# Antibody Fv substitutions against a 4Fe-4S ferredoxin-type protein

Target, a 4Fe-4S ferredoxin-type domain-containing protein from Thermococci (possibly one domain of it): MLKESLCIGCGICAKACPFNAISIFEEEVRKIVFEPAKCGECEYECNDACPTHAIDGKPDDATLLFEYAHCARCGKKLKHVLKEAEYLSKKLESMGEDSQIAYLCDECKRKKIFDVATKYEGYLG

Starting Fv: VH: QVQLVQSGAEVKKPGASVKVSCKAFGYTFTDYNMHWVRQAPGQGLEWVGWISKDNGDARYAQKFQGRVTMTRDTSISTAYMELSRLRSDDTAVYYCARLYTGDYFYFDSWGQGTMVTVSS VL: DIQMTQSPSSVSASVGDRVTIACQASQYINKYLNWYQQRPGKAPQLLIYAASTLQSGVPSRFSGSGSGTDFTLTINSLQPEDFATYYCQQTFRFGYTFGGGTKLEIK

Backbone model:
């Protein structure tokens, strides 16, 4: 069974599947294709790999579409999709971190860290 | 003093295009991203898109994708927004706004607005 | 998109009153919340950023509070120049959505 509302579009399940029953296509959106007809005898690696437990047993036949996230600072298209960024943001907030980092590209993450350090050094005077 | 001065009001027919300009004064134009926000009569603020300070890349709200183009001329410190295939519901005041990007992001300076009226 | 819901949509008040305006985000946005004031016929102006930090030159009768999803703007001792429309805005993620606005009218 595939609980589509729990799927964040990360694609980890595709890497875990020994039978290539789950495929990822990086197009204008991320497309994840679940083909349970390709399932064989396995240890349910896709179930264990799923961070949100969206797969229970054999997944349903489905094609899911996910929009990419964009950097909050510079607008650059991110490597991860929006639902994936939302998941990461929630994890960061539960850890007491600045959860906006989940919505920043690598360059803007580095700029955020550098700006804080520079501002702090200015106050040490 | 930071100032953003926009081009004058426009009256257009449906199907036409409009190009609004926003000239920057009092700061280094290439240090800040420029955003565009619109407001239909009696309505709230709606983000339209932005143009990057670094390379002129632009990104638009999905609703405007395919109809809007944002450009700039750094030699005269001017940003432009062009909206094509105008409809009556594009009637609005269009603002340019400068984005401050430090620890937090906000529009710290706004143009005076450009009224675009689309009527048959 | 992150939806920003303001309430009330309008409020009538007298000079000297205390007014509170609410803004709710559809998801967690930490403190990445701005407030803008728009007087009739004028462009918006930044009032508060980072949920609670007053922009330079903003009178101390304005205050902002909140974090996460629920935010408030409070105006203590309302003045004649405060009759305007107020907008919240998130900058937590790209798209920078605005609330629907709250029109503050003189009673």
């Amino acid at each position: 069974m595939l609980k589509e509302s729990l799927c964040i579009g990360c694609g980890i399940c595709a890497k875990a599947c020994p039978f290539n029953a789950i495929s990822i296509f990086e197009e204008e959106v991320r497309k994840i294709v679940f083909e349970p007809a390709k399932c064989g005898e396995c240890e349910y690696e896709c179930n264990d790999a799923c961070p949100t437990h969206a797969i229970d047993g054999k997944p349903d036949d489905a094609t899911l579409l996910f929009e990419y996230a964009h950097c909050a600072r510079c607008g650059k298209k991110l490597k991860h999709v929006l639902k994936e960024a939302e998941y990461l943001s929630k994890k960061l907030e539960s850890m007491g971190e600045d959860s906006q980092i989940a919505y920043l590209c690598d360059e803007c993450k580095r700029k955020k860290i550098f700006d804080v350090a520079t501002k702090y050094e200015g106050y040490l005077g | 003093q930071v100032q953003l001065v926009q081009s004058g009001a426009e009256v257009k027919k449906p199907g036409a295009s409009v190009k609004v300009s926003c000239k920057a004064f009092g700061y280094t134009f290439t240090d800040y991203n420029m955003h565009w926000v619109r407001q239909a009569p009696g309505q709230g603020l709606e983000w339209v898109g932005w143009i990057s300070k670094d390379n002129g890349d632009a990104r638009y709200a999905q609703k405007f994708q395919g109809r809007v183009t944002m450009t700039r001329d750094t030699s005269i410190s001017t940003a432009y927004m062009e909206l094509s295939r105008l409809r009556s519901d594009d009637t609005a005041v269009y603002y340019c706004a400068r984005l401050y990007t430090g620890d937090y992001f906000y529009f710290d300076s706004w143009g005076q607005g450009t009224m675009v009226t689309v009527s048959s | 998109d992150i939806q920003m819901t303001q309430s009330p949509s309008s409020v009538s008040a007298s000079v000297g009153d205390r007014v509170t305006i609410a803004c709710q985000a559809s998801q967690y946005i930490n403190k990445y919340l701005n407030w803008y004031q728009q007087r009739p016929g004028k462009a918006p102006q930044l009032l508060i950023y980072a949920a609670s930090t007053l922009q330079s030159g903003v009178p101390s009768r304005f205050s902002g509070s909140g974090s996460g999803t629920d935010f408030t703007l409070t105006i203590n001792s309302l003045q004649p120049e405060d009759f305007a429309t107020y907008y919240c805005q998130q900058t937590f993620r790209f798209g920078y959505t605005f609330g629907g606005g709250t029109k503050l009218e003189i009673k």

In the starting model, the site combined a target loop around Ala72 to Gly75 with a largely helical surface that included Gln100, Tyr103, Lys112 and Lys119. Heavy Trp50, Thr101 and Phe105 met the loop, together with light Phe94 and Tyr96. Light Tyr32, Thr91 and Phe92 gathered around target Gln100, while heavy Asp103 and light Arg93 formed salt bridges with the target.

All structures and outcomes here were computed, and none was confirmed by experiment. Residues were numbered sequentially along each chain rather than by an antibody scheme, with heavy and light marking the binder's chains. Each mutant was made from the running best and compared with it.

## Heavy CDR3 and CDR2

Heavy p.Asp103Tyr, in CDR3, was predicted to be beneficial and became the running best. The aspartate had formed a salt bridge with target Lys119. Tyrosine instead lay against target Lys112, Asp115 and Lys119, hydrogen-bonded to target Asp98 and made a backbone hydrogen bond to target Thr118. Heavy Tyr104 and light Thr53 also gained contacts. A broad ring with a polar tip probably used this surface more fully than a short carboxylate could.

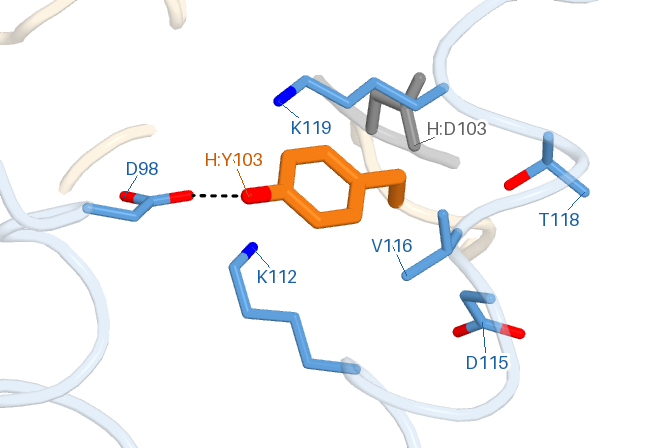
Heavy p.Asp103Tyr, with the old side chain in gray, the new one in orange, and target residues including Asp98, Lys112, Asp115 and Lys119 in blue. These views use one predicted model apiece and draw its polar contacts as dashes; the text follows the consensus of the predictions, so the two can differ.

Heavy p.Tyr103Ala underperformed in silico, so tyrosine stayed. Alanine made only a backbone hydrogen bond to target Lys112, and the contacts recently gained by heavy Tyr104 and light Thr53 disappeared. This suggested that tyrosine contributed through its own bulk and reach, beyond simply removing a negative charge.

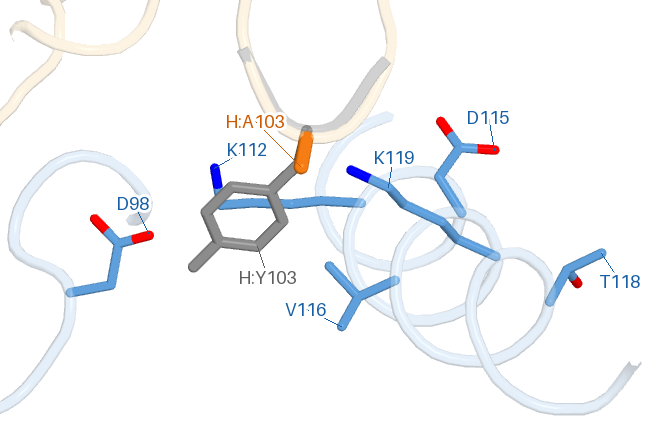
Heavy p.Tyr103Ala beside target Asp98, Lys112, Asp115 and Lys119.

With heavy p.Trp50Arg, in CDR2, predicted binding was far weaker, and the substitution was dropped. Tryptophan had rested against target Cys74 and Gly75. The mutant could not be placed reliably on the target, leaving its contacts unknown. A flat indole plausibly suited this loop better than a flexible positive side chain near target Arg73.

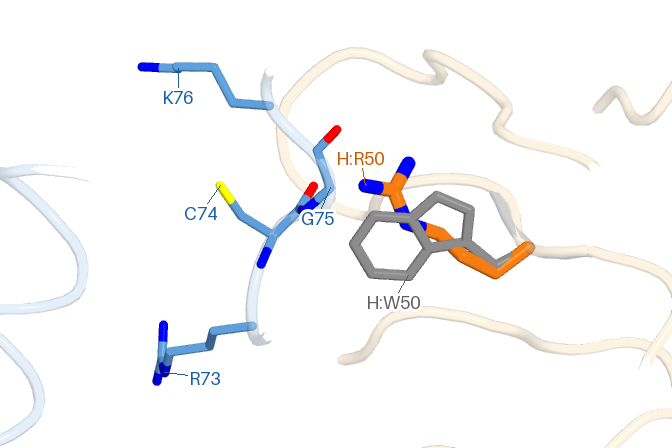
Heavy p.Trp50Arg laid onto the earlier design's pose, with target Arg73, Cys74, Gly75 and Lys76.

## Light CDR3 and the light framework

Light p.Phe92Val, in CDR3, was predicted to be neutral and was not kept. Phenylalanine had covered target Ser99, Gln100 and Tyr103, with a backbone hydrogen bond to Gln100, whereas valine only leaned on Gln100. Elsewhere, light Tyr32 lost its hydrogen bond to target Gln100, and heavy Asn33 gained one to the backbone of target Arg73. In this background, the interface apparently absorbed the loss of the ring.

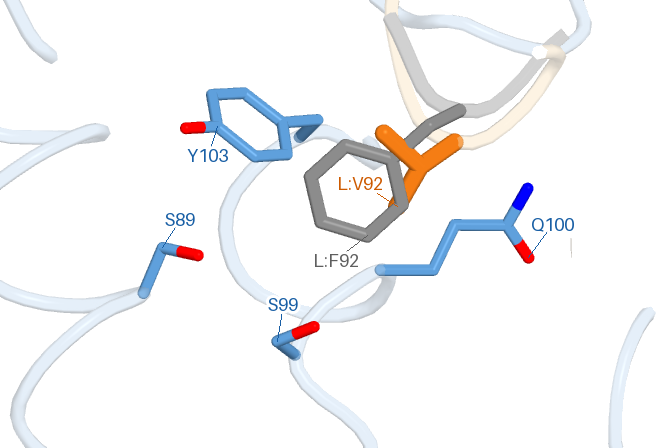
Light p.Phe92Val with target Ser89, Ser99, Gln100 and Tyr103.

Light p.Phe92Gln left the modelled interaction about as strong, and phenylalanine remained. Glutamine stayed against target Gln100 and Tyr103 and hydrogen-bonded to target Ser89, Ser99 and the Gln100 backbone, although light Tyr32 again lost its bond to that glutamine. The new polar contacts may have roughly repaid what was given up.

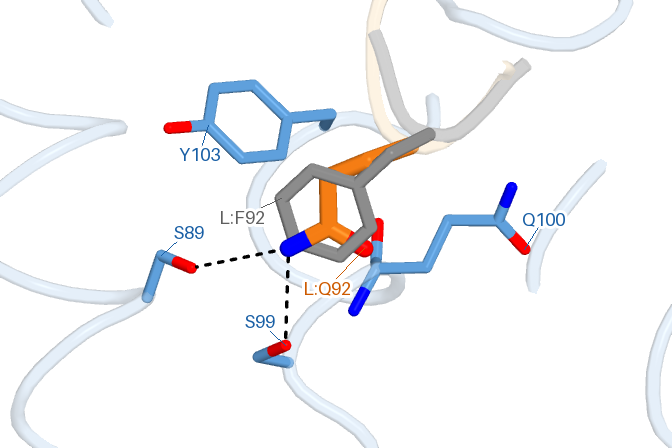
Light p.Phe92Gln with target Ser89, Ser99, Gln100 and Tyr103.

At the neighbouring position, light p.Thr91His made little difference to predicted binding and was not carried forward. Both residues made a backbone hydrogen bond to target Gln100, an interaction that need not depend on the side chain. Heavy Asn33 gained a hydrogen bond to the backbone of target Cys74, while light Tyr32 lost its bond to target Gln100.

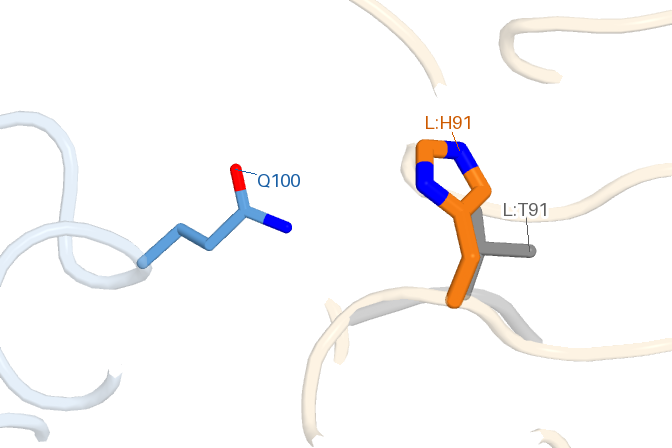
Light p.Thr91His next to target Gln100.

The framework substitution light p.Tyr49Leu was neutral in silico, leaving the running best unchanged. Tyrosine had hydrogen-bonded to the backbone of target Gly122, and leucine found no lasting contact. That bond probably added little, as often happens where water can replace a polar partner.

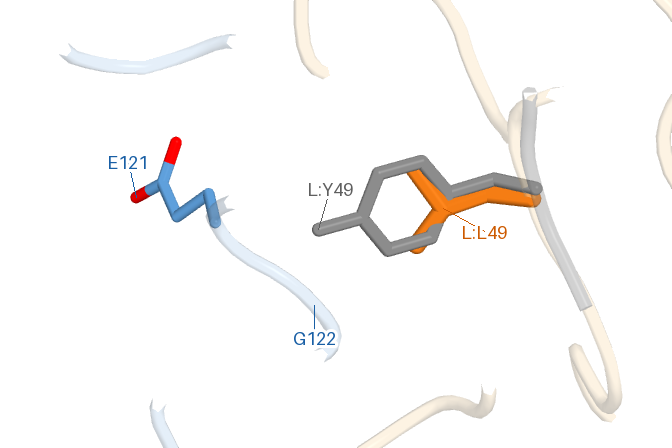
Light p.Tyr49Leu near target Glu121 and Gly122.

Light p.Arg93His, in CDR3, gave a better predicted binder and became the running best. Arginine had touched target Leu82 and Tyr103 and formed a salt bridge with target Glu86; histidine kept only the Tyr103 contact. The Fv also moved on the target. Heavy Asp54 gained a salt bridge with target Lys111, heavy Arg59 left target His70 and bonded to the Cys74 backbone, and heavy Lys53 came near the like charge of target Arg73. The local losses did not explain the gain, which may have come from the new seating as a whole.

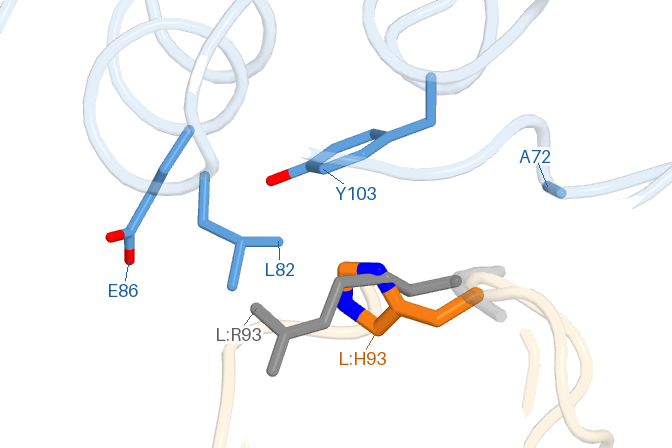
Light p.Arg93His with target Ala72, Leu82, Glu86 and Tyr103.

## Around target Gln100 and Arg73

The modelled interaction got weaker with light p.Tyr32Gln, in CDR1, and tyrosine was retained. Its ring had lain against target Gln100 while it hydrogen-bonded to target Lys112. Glutamine offered just a hydrogen bond to Gln100, and heavy Arg59 and Tyr104 lost contacts as well. Spanning both target residues seemed to require the longer, more rigid side chain.

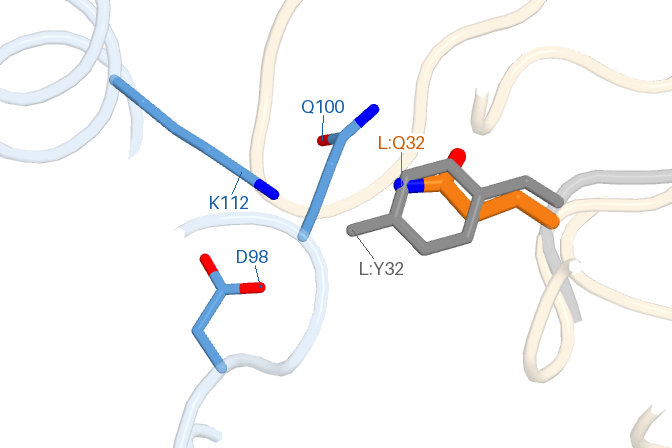
Light p.Tyr32Gln with target Asp98, Gln100 and Lys112.

Light p.Phe92Val, now made with light His93 in place, was predicted to be deleterious and was set aside. Of phenylalanine's partners, target Ser99, Gln100 and Tyr103, valine kept only Tyr103. Heavy Tyr100 and Thr101 also lost contacts, though heavy Asp54 and Phe105 gained some. Both neutral mutants at this position had preserved contact with target Gln100, so its loss may have been the difference. Tolerance in one background did not transfer to the next.

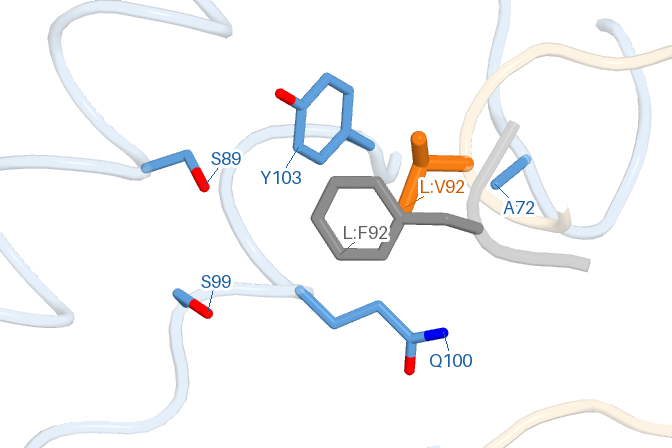
Light p.Phe92Val with target Ala72, Ser89, Ser99, Gln100 and Tyr103.

Heavy p.Thr101Asp, in CDR3, underperformed the running best in silico and was not kept. Threonine had touched target Arg73, hydrogen-bonded to target Asp115 and made a backbone bond to target Lys119. Aspartate engaged Arg73 alone, including through a salt bridge, while heavy Tyr100 and Tyr103 lost contacts with target Glu121. The ion pair apparently did not repay these losses, and a carboxylate may have been a poor neighbour for target Asp115.

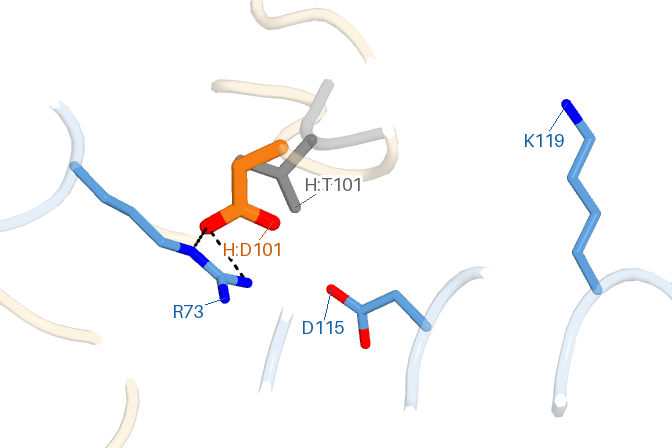
Heavy p.Thr101Asp among target Arg73, Asp115 and Lys119.

Light p.Tyr32Ser produced a far poorer predicted binder and was discarded. Serine only grazed target Gln100 and lacked tyrosine's bond to target Lys112. The Fv shifted, losing the salt bridge from heavy Asp54 to target Lys111 and the bond from heavy Arg59 to target Cys74. Together with the glutamine result, this suggested that the penalty grew as the side chain shrank, and that the ring helped to seat the whole Fv.

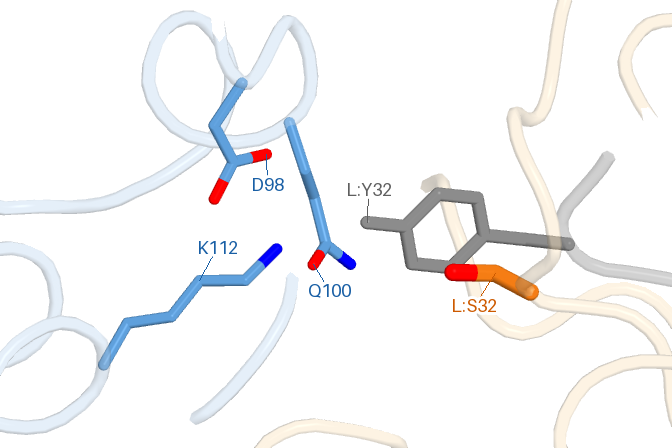
Light p.Tyr32Ser with target Asp98, Gln100 and Lys112.

## Across the heavy-chain loops

Predicted binding was weaker with heavy p.Tyr104Asn, in CDR3, so the running best stood. Tyrosine had rested against target Tyr123, whereas asparagine hydrogen-bonded to target Glu121. The contact between aromatic residues was probably worth more than the polar replacement, even with an added bond from light Tyr32 to target Asp98.

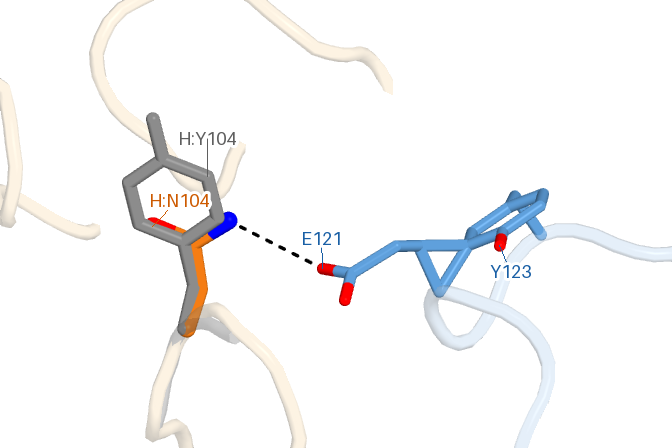
Heavy p.Tyr104Asn beside target Glu121 and Tyr123.

Heavy p.Arg59Lys, in CDR2, performed about the same in silico and was not adopted. Lysine kept the contact with target Gly75 but lacked arginine's hydrogen bond to the backbone of target Cys74. A long, positive side chain alongside the loop appeared sufficient without that bond.

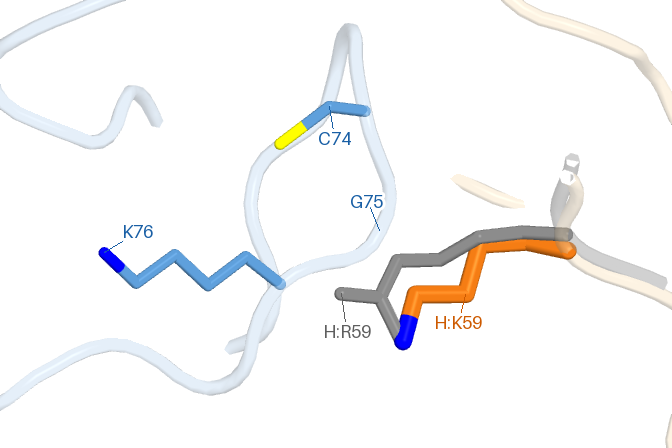
Heavy p.Arg59Lys alongside target Cys74, Gly75 and Lys76.

In the same loop, heavy p.Asp54Trp was predicted to be strongly deleterious, and aspartate stayed. The salt bridge with target Lys111 gave way to an indole lying against target Lys111 and Phe114. Farther off, heavy Thr101, Tyr103 and Tyr104 lost contacts with target Lys119, Glu121 and Tyr123, respectively. The cost could have come from the missing charge, from bulk that disturbed the fit of heavy CDR3, or from both.

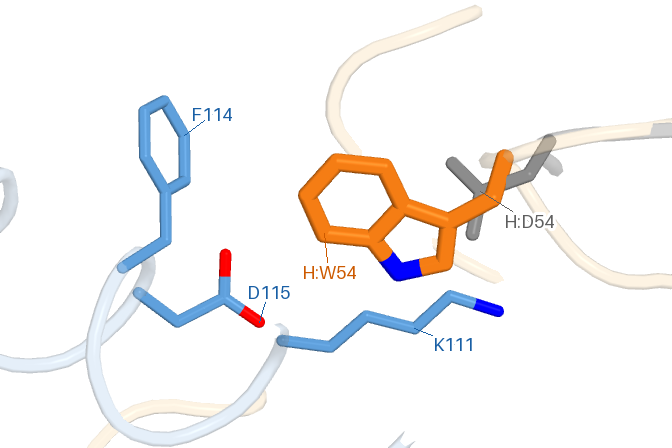
Heavy p.Asp54Trp with target Lys111, Phe114 and Asp115.

Heavy p.Asn33Asp, in CDR1, made the modelled interaction stronger and was carried forward. Asparagine had scarcely reached target Arg73, while aspartate formed a salt bridge with it. Heavy Phe105 gained contact with target Lys112, although heavy Asp54 drew near the like charge of target Glu107. The benefit probably came from adding a complementary charge with almost no change in shape. Unlike aspartate at heavy position 101, this one cost no existing contacts.

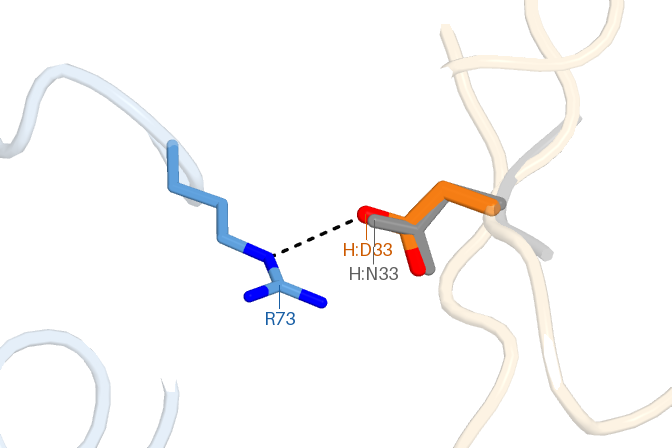
Heavy p.Asn33Asp next to target Arg73.

Heavy p.Phe105Gln, in CDR3, was a poorer predicted binder and was not kept. Phenylalanine had fitted against target Arg73, Gln100 and Lys112, whereas glutamine only hydrogen-bonded to Gln100. Heavy Arg59 also lost contact with target Gly75 and Lys76. The ring likely filled the space between the target's loop and helices in a way that a narrower polar side chain could not.

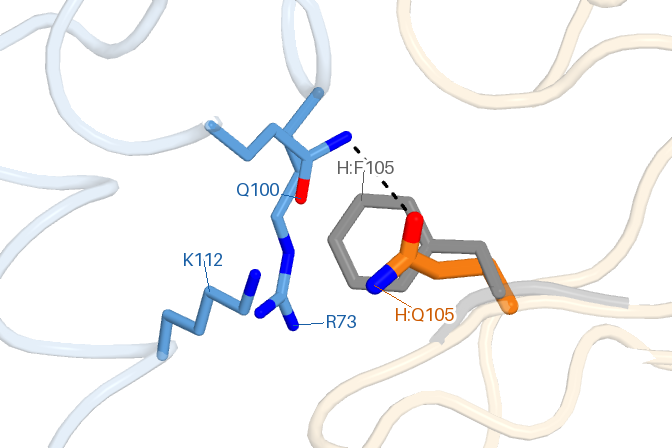
Heavy p.Phe105Gln among target Arg73, Gln100 and Lys112.

## The whole interface

The best design overall carried heavy p.Asn33Asp + heavy p.Asp103Tyr + light p.Arg93His. It far outperformed the starting Fv in silico, and its interface was predicted with confidence.

Final Fv: VH: QVQLVQSGAEVKKPGASVKVSCKAFGYTFTDYDMHWVRQAPGQGLEWVGWISKDNGDARYAQKFQGRVTMTRDTSISTAYMELSRLRSDDTAVYYCARLYTGYYFYFDSWGQGTMVTVSS VL: DIQMTQSPSSVSASVGDRVTIACQASQYINKYLNWYQQRPGKAPQLLIYAASTLQSGVPSRFSGSGSGTDFTLTINSLQPEDFATYYCQQTFHFGYTFGGGTKLEIK

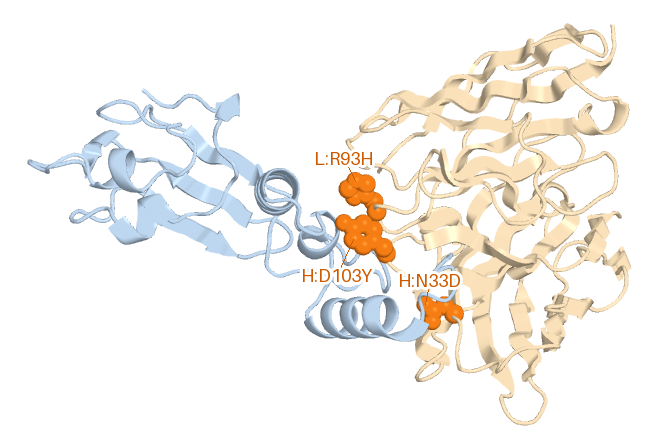
The final complex, with the target in pale blue, the binder in pale orange and the side chains that differ from the start as orange spheres.

The predictions favored a binder that held both the target's Arg73 loop and its helical surface around Gln100 and Lys112. At the loop, they favored tryptophan at heavy 50 against target Cys74 and aspartate at heavy 33 paired with target Arg73. Phenylalanine at heavy 105 linked the two regions.

Across the rest of the site, the models mostly preferred aromatic side chains: light Tyr32 spanning target Gln100 and Lys112, light Phe92 over target Ser99, Gln100 and Tyr103, and tyrosines at heavy 103 and 104. In the final complex, heavy Tyr103 lay against target Asp98 with a backbone bond to target Lys112. Aspartate suited heavy 54 opposite target Lys111, and histidine was preferred to arginine at light 93, perhaps for the pose it allowed. Light 49, light 91 and heavy 59 each tolerated the one alternative tried.

The predictions argued against arginine at heavy 50, tryptophan at heavy 54, and an acid at heavy 101 that traded a wider network for a salt bridge. They also generally disfavored replacing the contacting CDR rings with small or polar residues. Light 92 was the exception before the pose changed, but valine there became deleterious afterwards, so tolerance seen in one pose was not a safe guide to another.